# Mutations in a minibinder against an HPF/RaiA family protein

The target is an HPF/RaiA family ribosome-associated protein from Planctomycetia.

Target sequence: MMWTLKRGRGCAGADLVEHVDRRLHFALARFSARIARVTVFLDDVNGPRGGVDKVCRIVVRLRNGGDVVATVEDVDWVAAVDRATTRIGHSVGREVARTRTVRGGPWDIRGADVGGAAGRR

Starting binder sequence: PEVYIISENTRITYVDSSPSGGFSPGTRLFLAEVNGREYPLYVRRESENRWRIFVEDDDVVHAFSVTADNLEEALRRAALTVERALAQ

Structure prediction before any mutation:
Amino acid sequence: MMWTLKRGRGCAGADLVEHVDRRLHFALARFSARIARVTVFLDDVNGPRGGVDKVCRIVVRLRNGGDVVATVEDVDWVAAVDRATTRIGHSVGREVARTRTVRGGPWDIRGADVGGAAGRR
Amino acid sequence: PEVYIISENTRITYVDSSPSGGFSPGTRLFLAEVNGREYPLYVRRESENRWRIFVEDDDVVHAFSVTADNLEEALRRAALTVERALAQ
């Protein structure tokens, strides 16, 4: 699975690249055929002083539709990545399931098809 | 140091077998020169014929896999991927 990391201010974590790679694989590998692009943004708005200031945002562009986005803030880079990748995995799963159901055919008018083919009335 | 000539405008030079910066011990560092610009290229073998590639371009890192039977083929395919990305 191909993905891109964009690093902002204060993001010097060498461990982050392979950690993000492993987490994205775990969260998204089963959807890889439906994913066109994954972009991860890491930014540290407070710098070395700490606090809740590490931001991880993940954008997944699906091949057949729009973007799925997760954004997490945490005091710790690894925690921010872990929570963001978990969230994006669930969000992509919901979107994939939703698009399959919408394309599922004439049952958009559920219940209406059961007893009546055409022309009744 | 090993040098791999990929095309007229692309060559890859071996740099280090154990780069620092959070990459696993099996990761090797190369320098890909494409159209006169240099890009750090981190290469790790994942399985018999699958290779994981990380390419640095300033603050941006691109990660992808290539299929190759050996390192030279993996580097050649990685370089082609970089060339295509830069052409856009």
């Amino acid at each position: 699975m191909m993905w891109t990391l964009k690093r902002g201010r204060g993001c010097a974590g060498a461990d982050l690249v392979e950690h993000v790679d492993r987490r994205l694989h775990f969260a998204l590998a089963r959807f890889s055929a439906r994913i066109a692009r994954v972009t991860v943004f890491l930014d540290d708005v407070n710098g070395p002083r700490g606090g809740v200031d590490k931001v991880c945002r993940i954008v997944v562009r699906l091949r057949n539709g729009g973007d799925v986005v997760a954004t997490v803030e945490d005091v710790d880079w690894v925690a921010a990545v872990d929570r963001a990748t978990t969230r994006i995995g669930h969000s992509v799963g919901r979107e994939v399931a939703r698009t399959r159901t919408v394309r599922g055919g004439p049952w958009d008018i559920r219940g209406a098809d059961v007893g009546g083919a055409a022309g009744r009335r | 140091p090993e040098v791999y000539i990929i095309s007229e405008n692309t060559r890859i030079t071996y740099v280090d077998s154990s780069p620092s910066g959070g990459f696993s011990p099996g990761t090797r560092l190369f320098l890909a020169e494409v159209n006169g610009r240099e890009y750090p290229l981190y290469v790790r073998r994942e399985s018999e014929n699958r290779w994981r590639i990380f390419v640095e371009d300033d603050d941006v890192v691109h990660a992808f896999s290539v299929t190759a039977d050996n390192l030279e083929e993996a580097l050649r395919r990685a370089a082609l991927t970089v060339e295509r990305a830069l052409a856009q």

All structures here are predicted, and the binding outcomes are computed from them rather than measured.

## R52N

Introducing R52N is predicted to lower binding relative to the starting design, which remains the current lead. Arg52, on a binder strand, forms a salt bridge with Asp21 of the target helix and a hydrogen bond to the target's Met1 backbone. Asparagine keeps no steady contact, probably because it is short and uncharged.

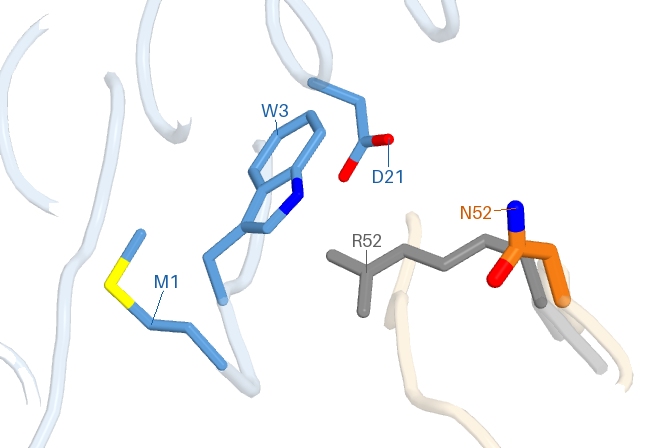
R52N near target Met1, Trp3 and Asp21, with the old side chain gray, the new one orange and target residues blue. Each close-up shows one of several predicted models, with close polar atoms joined by dashes; the text counts only contacts that most of the models share.

## R44Y and V60E

With R44Y and V60E in place, the binder is predicted to underperform the current lead. Binder Arg44 pairs with the target's acidic Glu18 and Asp21, whereas tyrosine finds no lasting partner. Glu60 packs against target Lys6, which valine only grazes, but binder Glu56 loses its salt bridge to target Arg7. The lost charge pairs may outweigh the added packing.

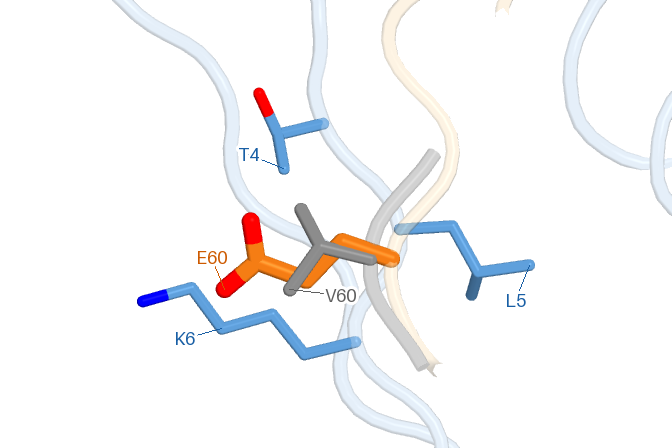
V60E beside target Thr4, Leu5 and Lys6.

## A63K and F64W

Carrying A63K and F64W, the binder is greatly impaired in predicted binding. In the current lead, Ala63 pairs backbone to backbone with Trp3 on the target strand and packs against it, while Phe64 rests on target Met2. The mutant cannot be placed reliably on the target. Crowding is plausible, although either larger side chain could be responsible.

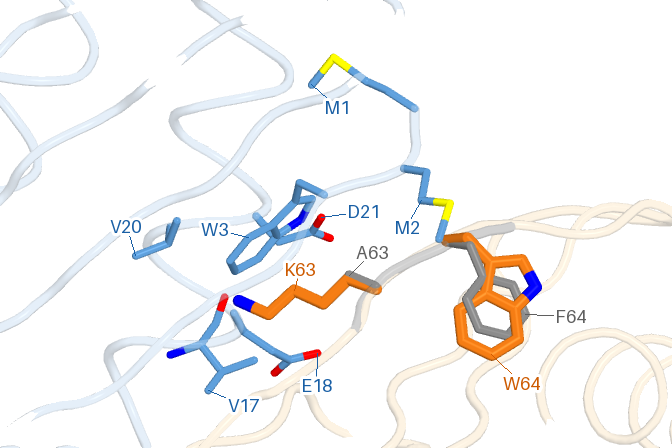
A63K and F64W laid onto the earlier design's pose, near target Met2, Trp3, Val17 and Asp21.

## R52Q

The R52Q form of the binder is expected to grip the target far less tightly than the current lead. Glutamine only brushes target Asp21, keeping neither the salt bridge nor the bond to Met1. A second neutral amide thus points to a need for positive charge, though the contacts do not explain why it fares worse than asparagine.

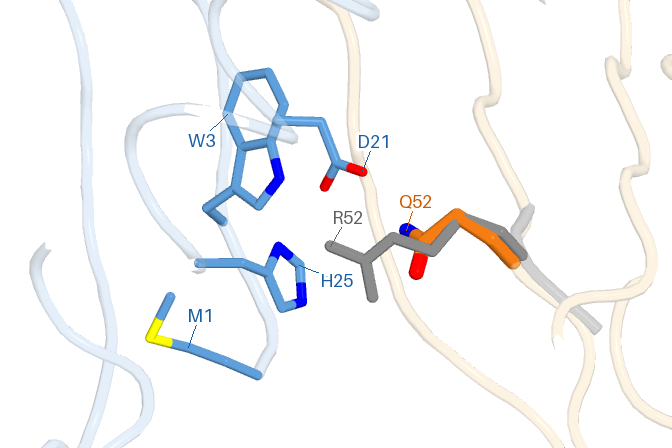
R52Q with target Met1, Trp3, Asp21 and His25.

## F54R

F54R amounts to a large downgrade in predicted binding. Phe54, on a binder strand, lies against Val17, Glu18 and Asp21 of the target helix. Arginine still packs on the first two and forms a salt bridge with Glu18, but binder Phe23 and Arg44 lose their contacts with that glutamate, and Arg52 releases target Met1. New packing on target Met2 does not compensate. The ring seems more useful here than another charge competing for Glu18.

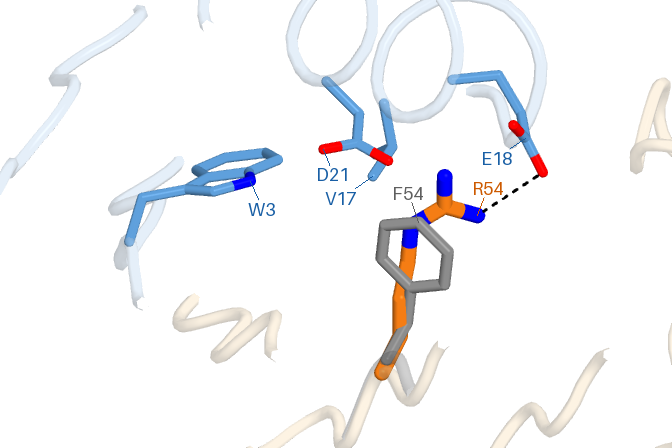
F54R facing target Trp3, Val17, Glu18 and Asp21.

## R44K and E56A

Introducing R44K and E56A lowers predicted binding relative to the current lead. Despite its charge, binder Lys44 does not sustain arginine's salt bridges to target Glu18 and Asp21, and Ala56 cannot replace glutamate's bridge to target Arg7. Binder Arg52 also loses its bond to target Met1. The cost cannot be divided between the two mutations.

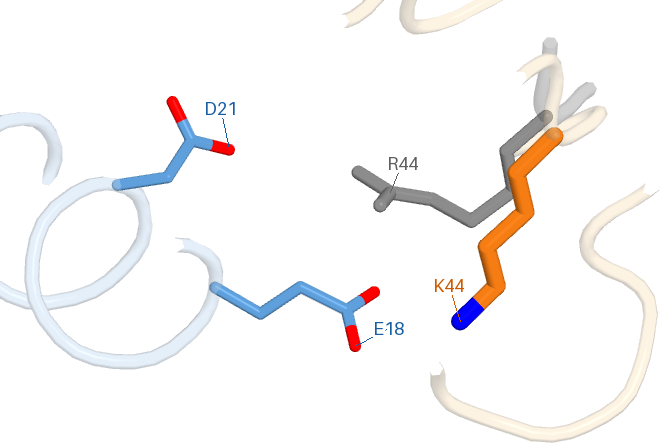
R44K opposite target Glu18 and Asp21.

## A63Y

With A63Y in place, the binder is predicted to fall far behind the current lead. Alanine fits against target Trp3 where the strands pair, but tyrosine leaves the complex without a dependable arrangement. This mutation alone is enough, which suggests that position 63 has little room for a side chain.

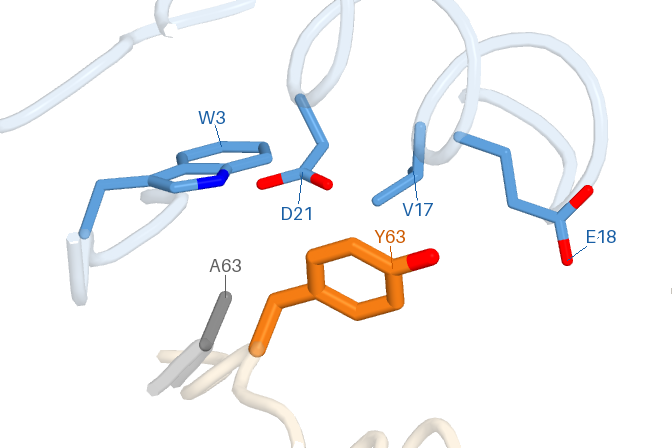
A63Y among target Trp3, Val17, Glu18 and Asp21.

## A63S and F64Y

Carrying A63S and F64Y, the binder has weaker predicted binding than the current lead. Ser63 keeps alanine's contacts with target Trp3 and adds a hydrogen bond, but Tyr64 hardly reaches target Met2. Binder Arg52 loses its bridge to target Asp21, and binder Val61 no longer packs on target Leu5. The extra bond apparently cannot repay these losses.

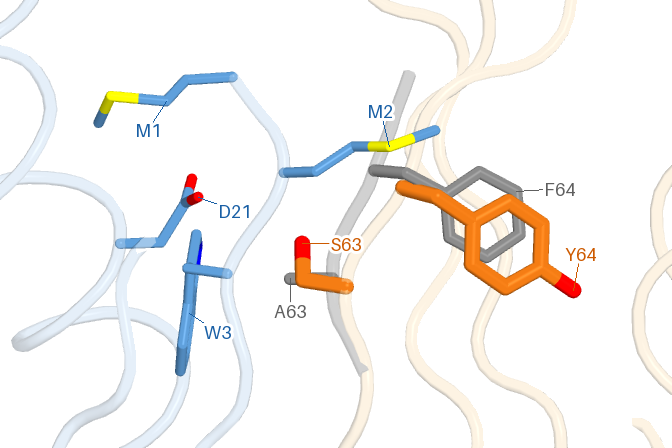
A63S and F64Y with target Met1, Met2, Trp3 and Asp21.

## S24K and A63G

The mutant with S24K and A63G is predicted to grip the target more tightly and becomes the current lead. In a binder loop, Lys24 retains serine's backbone hydrogen bond to target Glu18 and adds packing against it. Gly63 keeps the backbone pairing with target Trp3 but gives up alanine's packing, and binder Phe54 and Val61 now contact the tryptophan instead. Removing the methyl group may let Trp3 settle between them, although neither mutation is tested alone.

Binder Asp59 also gains a backbone hydrogen bond to target Arg7, while the binder's Arg52 and Val61 let go of target Met1 and Leu5, respectively.

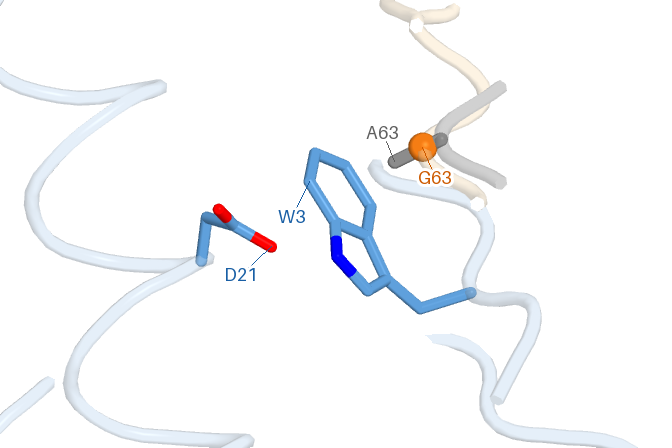
A63G beside target Trp3 and Asp21.

## R52K

R52K represents an upgrade in predicted binding and is carried forward into the current lead. By this stage, binder Arg52 offers only its salt bridge to target Asp21. Lysine preserves the bridge and also packs against the aspartate. Together with the amide mutants, this suggests that the position needs a positive charge, which lysine presents with a closer fit.

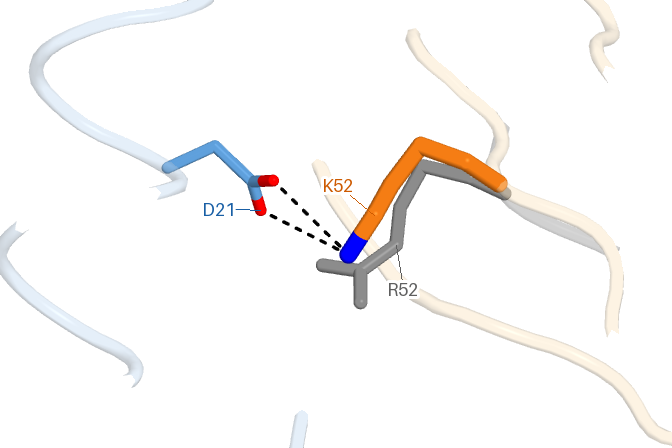
R52K opposite target Asp21.

## D59N and L86I

Introducing D59N and L86I raises predicted binding, and this mutant becomes the current lead. Asn59, in a binder loop, keeps aspartate's contacts with target Arg7 and adds a hydrogen bond to its backbone, plausibly because an amide can donate a hydrogen where a carboxylate cannot. On the binder helix, Ile86 packs against target Met2, whereas leucine has no steady contact. Either gain could offset the Arg7 contacts that binder Asp58 and Val61 give up.

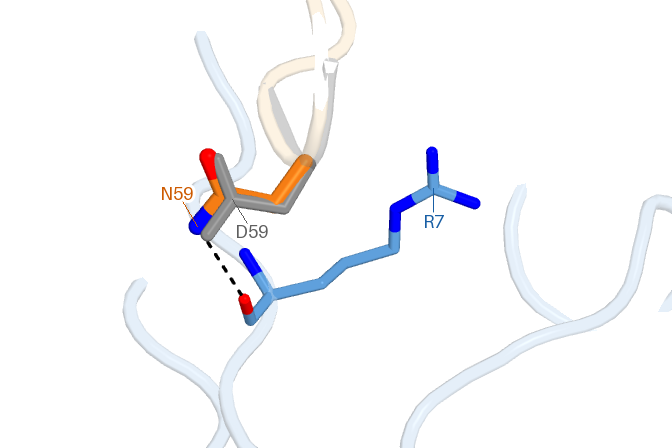
D59N beside target Arg7.

## N59D and F64K

With N59D and F64K in place, the binder is expected to underperform the current lead by a wide margin. Asp59 forfeits the added bond to the target's Arg7 backbone. Lys64 still touches target Met2, but binder His62, Ala85 and Ile86 no longer do. Phenylalanine may organize a largely nonpolar pocket for the methionine, though the reversion at 59 may share the blame.

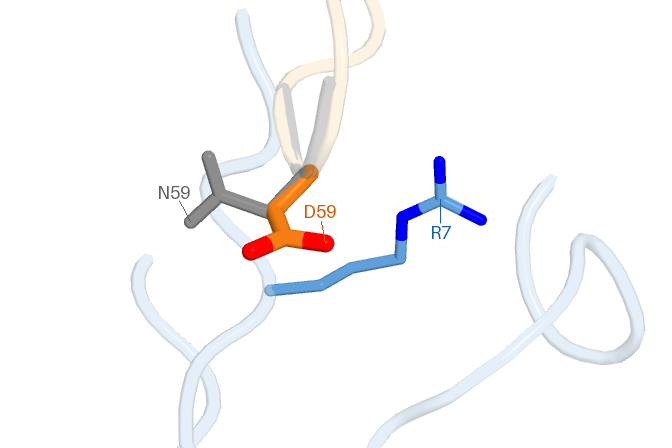
N59D next to target Arg7.

## V61L

Carrying V61L, the binder is impaired in predicted binding relative to the current lead. Like valine, Leu61 packs on target Trp3 and Val17 and pairs with the backbone of target Leu5. Only the packing of binder Val60 on target Lys6 disappears, so the contacts explain little. Valine's compact shape and preference for strands may matter.

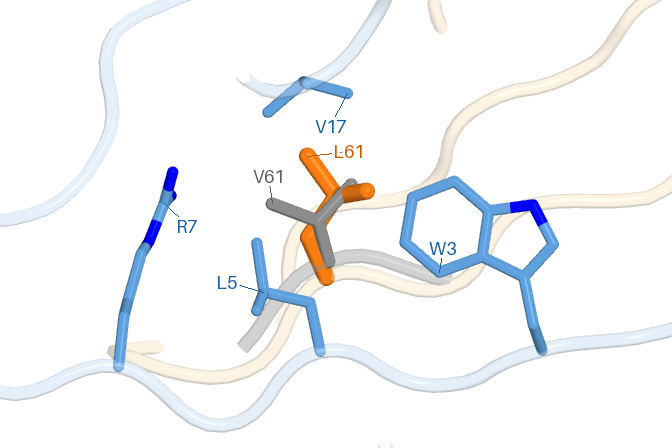
V61L among target Trp3, Leu5, Arg7 and Val17.

## G63D

The G63D form is predicted to hold the target far less tightly than the current lead. Binder Gly63 pairs with target Trp3 through the backbone alone, and with aspartate no credible bound arrangement emerges. The new side chain probably crowds the tryptophan while bringing negative charge close to target Asp21.

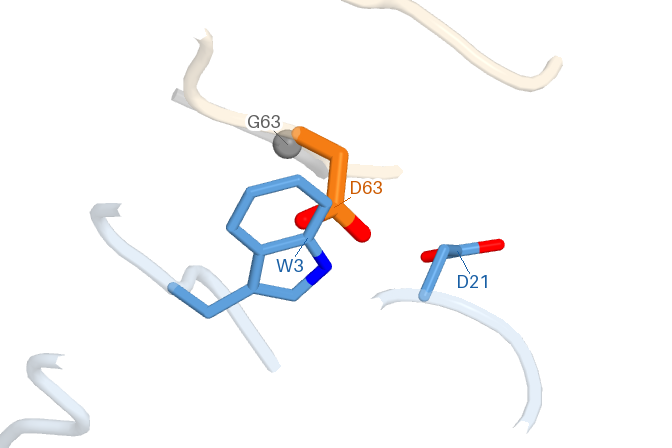
G63D laid onto the earlier design's pose, near target Trp3 and Asp21.

## K24E and V60P

Together, K24E and V60P are a severe downgrade in predicted binding. The current lead has Lys24 against target Glu18 and Val60 against target Lys6, but the mutant's placement is uncertain. Glutamate could repel Glu18, and proline, which lacks a backbone amide hydrogen, could distort the binder's pairing strand. Their effects cannot be separated.

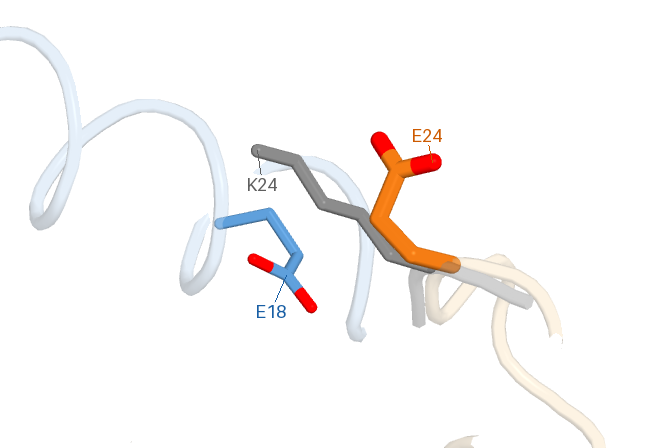
K24E laid onto the earlier design's pose, beside target Glu18.

## N59D and G63A

Introducing N59D and G63A is predicted to lower binding sharply relative to the current lead. Asp59 loses part of asparagine's hydrogen bonding to target Arg7, although binder Asp58 regains a bond there. Ala63 packs on target Trp3 again, while binder Phe54 and Val61 lose it, and binder Val60 leaves target Lys6. This fits the idea that even a methyl group keeps Trp3 from its better partners, but both reversions may contribute.

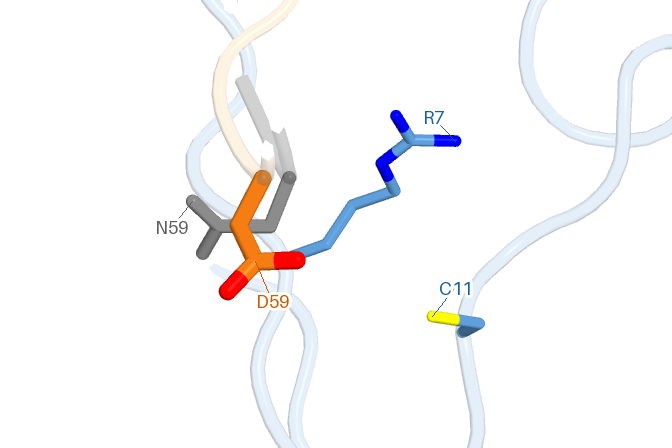
N59D with target Arg7 and Cys11.

## F64Y

With F64Y in place, the binder trails the current lead in predicted binding. Tyr64 still packs on target Met2, and binder Thr81 joins it, but binder Ala85 and Ile86 lose the methionine. The added hydroxyl seems to disturb how Met2 sits against the binder helix.

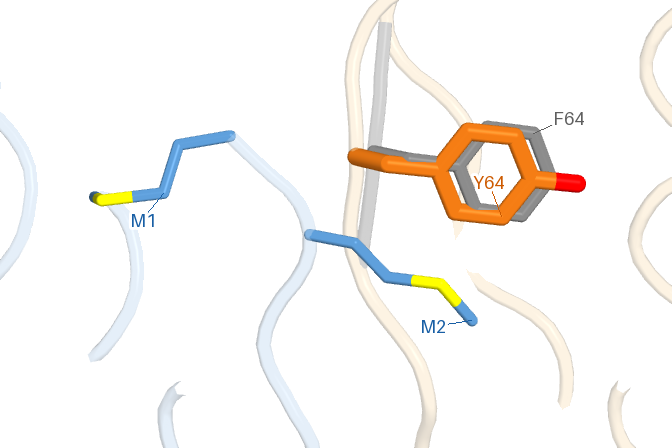
F64Y beside target Met1 and Met2.

## K52H and V61W

Carrying K52H and V61W, the binder is predicted to be much weaker than the current lead. His52, shorter than lysine and mostly neutral, loses the salt bridge and scarcely meets target Asp21. Trp61 keeps its contacts with target Leu5 and Val17 but loses Trp3, perhaps through excess bulk. The binder's Glu56 bridge and an Asn59 backbone bond to target Arg7 also vanish, and a new backbone bond from binder Gly21 to target Asp15 does not make up the difference.

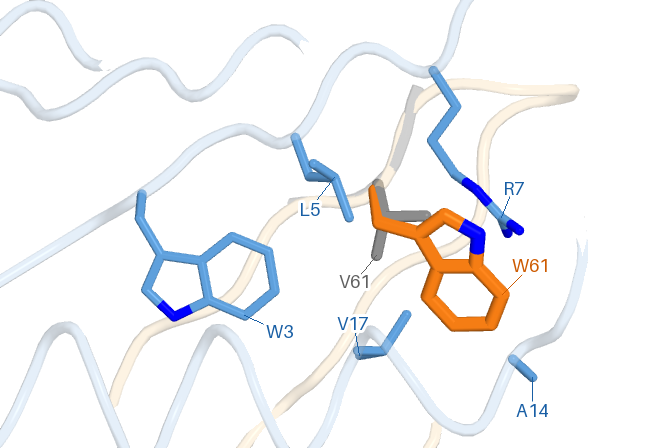
V61W among target Trp3, Leu5, Arg7, Ala14 and Val17.

## What the target wants from a binder

The best design carries S24K, R52K, D59N, A63G and L86I. Its interface is modelled with confidence, and its predicted binding is far better than that of the starting design.

Final binder sequence: PEVYIISENTRITYVDSSPSGGFKPGTRLFLAEVNGREYPLYVRRESENRWKIFVEDDNVVHGFSVTADNLEEALRRAALTVERAIAQ

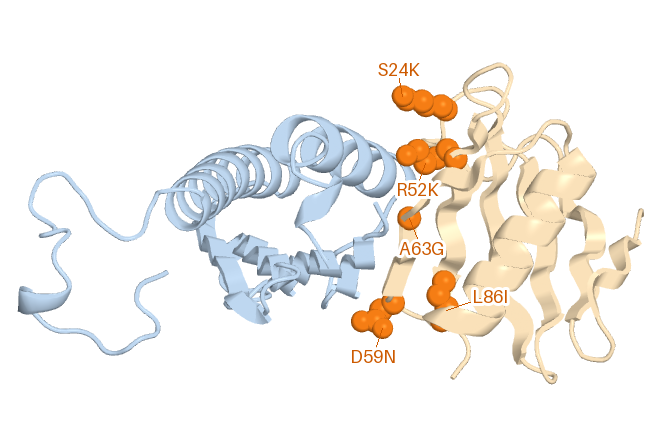
The final complex, with the target pale blue, the binder pale orange and side chains that differ from the start as orange spheres.

The predictions favor backbone pairing of binder Asn59, Val61 and Gly63 with target Arg7, Leu5 and Trp3, with binder Val60 and His62 contacting target Lys6 and Thr4. Position 59 appears to suit a hydrogen-bond donor, 61 a compact hydrophobic residue, and 63 glycine, leaving room for the tryptophan to meet binder Phe54 and Val61. Target Met2 is best accommodated by binder Phe64 together with Ala85 and Ile86.

Against the acidic target helix, the predictions favor an aromatic ring at binder position 54, flanked by Lys52 for target Asp21 and by Arg44 and Lys24 for target Glu18. Binder Glu56 supplies the opposite charge for target Arg7. Support for the choices at 24, 44, 56, 59 and 86 comes only from paired mutations.

The predictions argue against bulk or charge at 63, larger residues at 61, neutral residues at 52, arginine at 54 and more polar replacements for Phe64. An acid at 24 and proline at 60 are best avoided, at least in combination.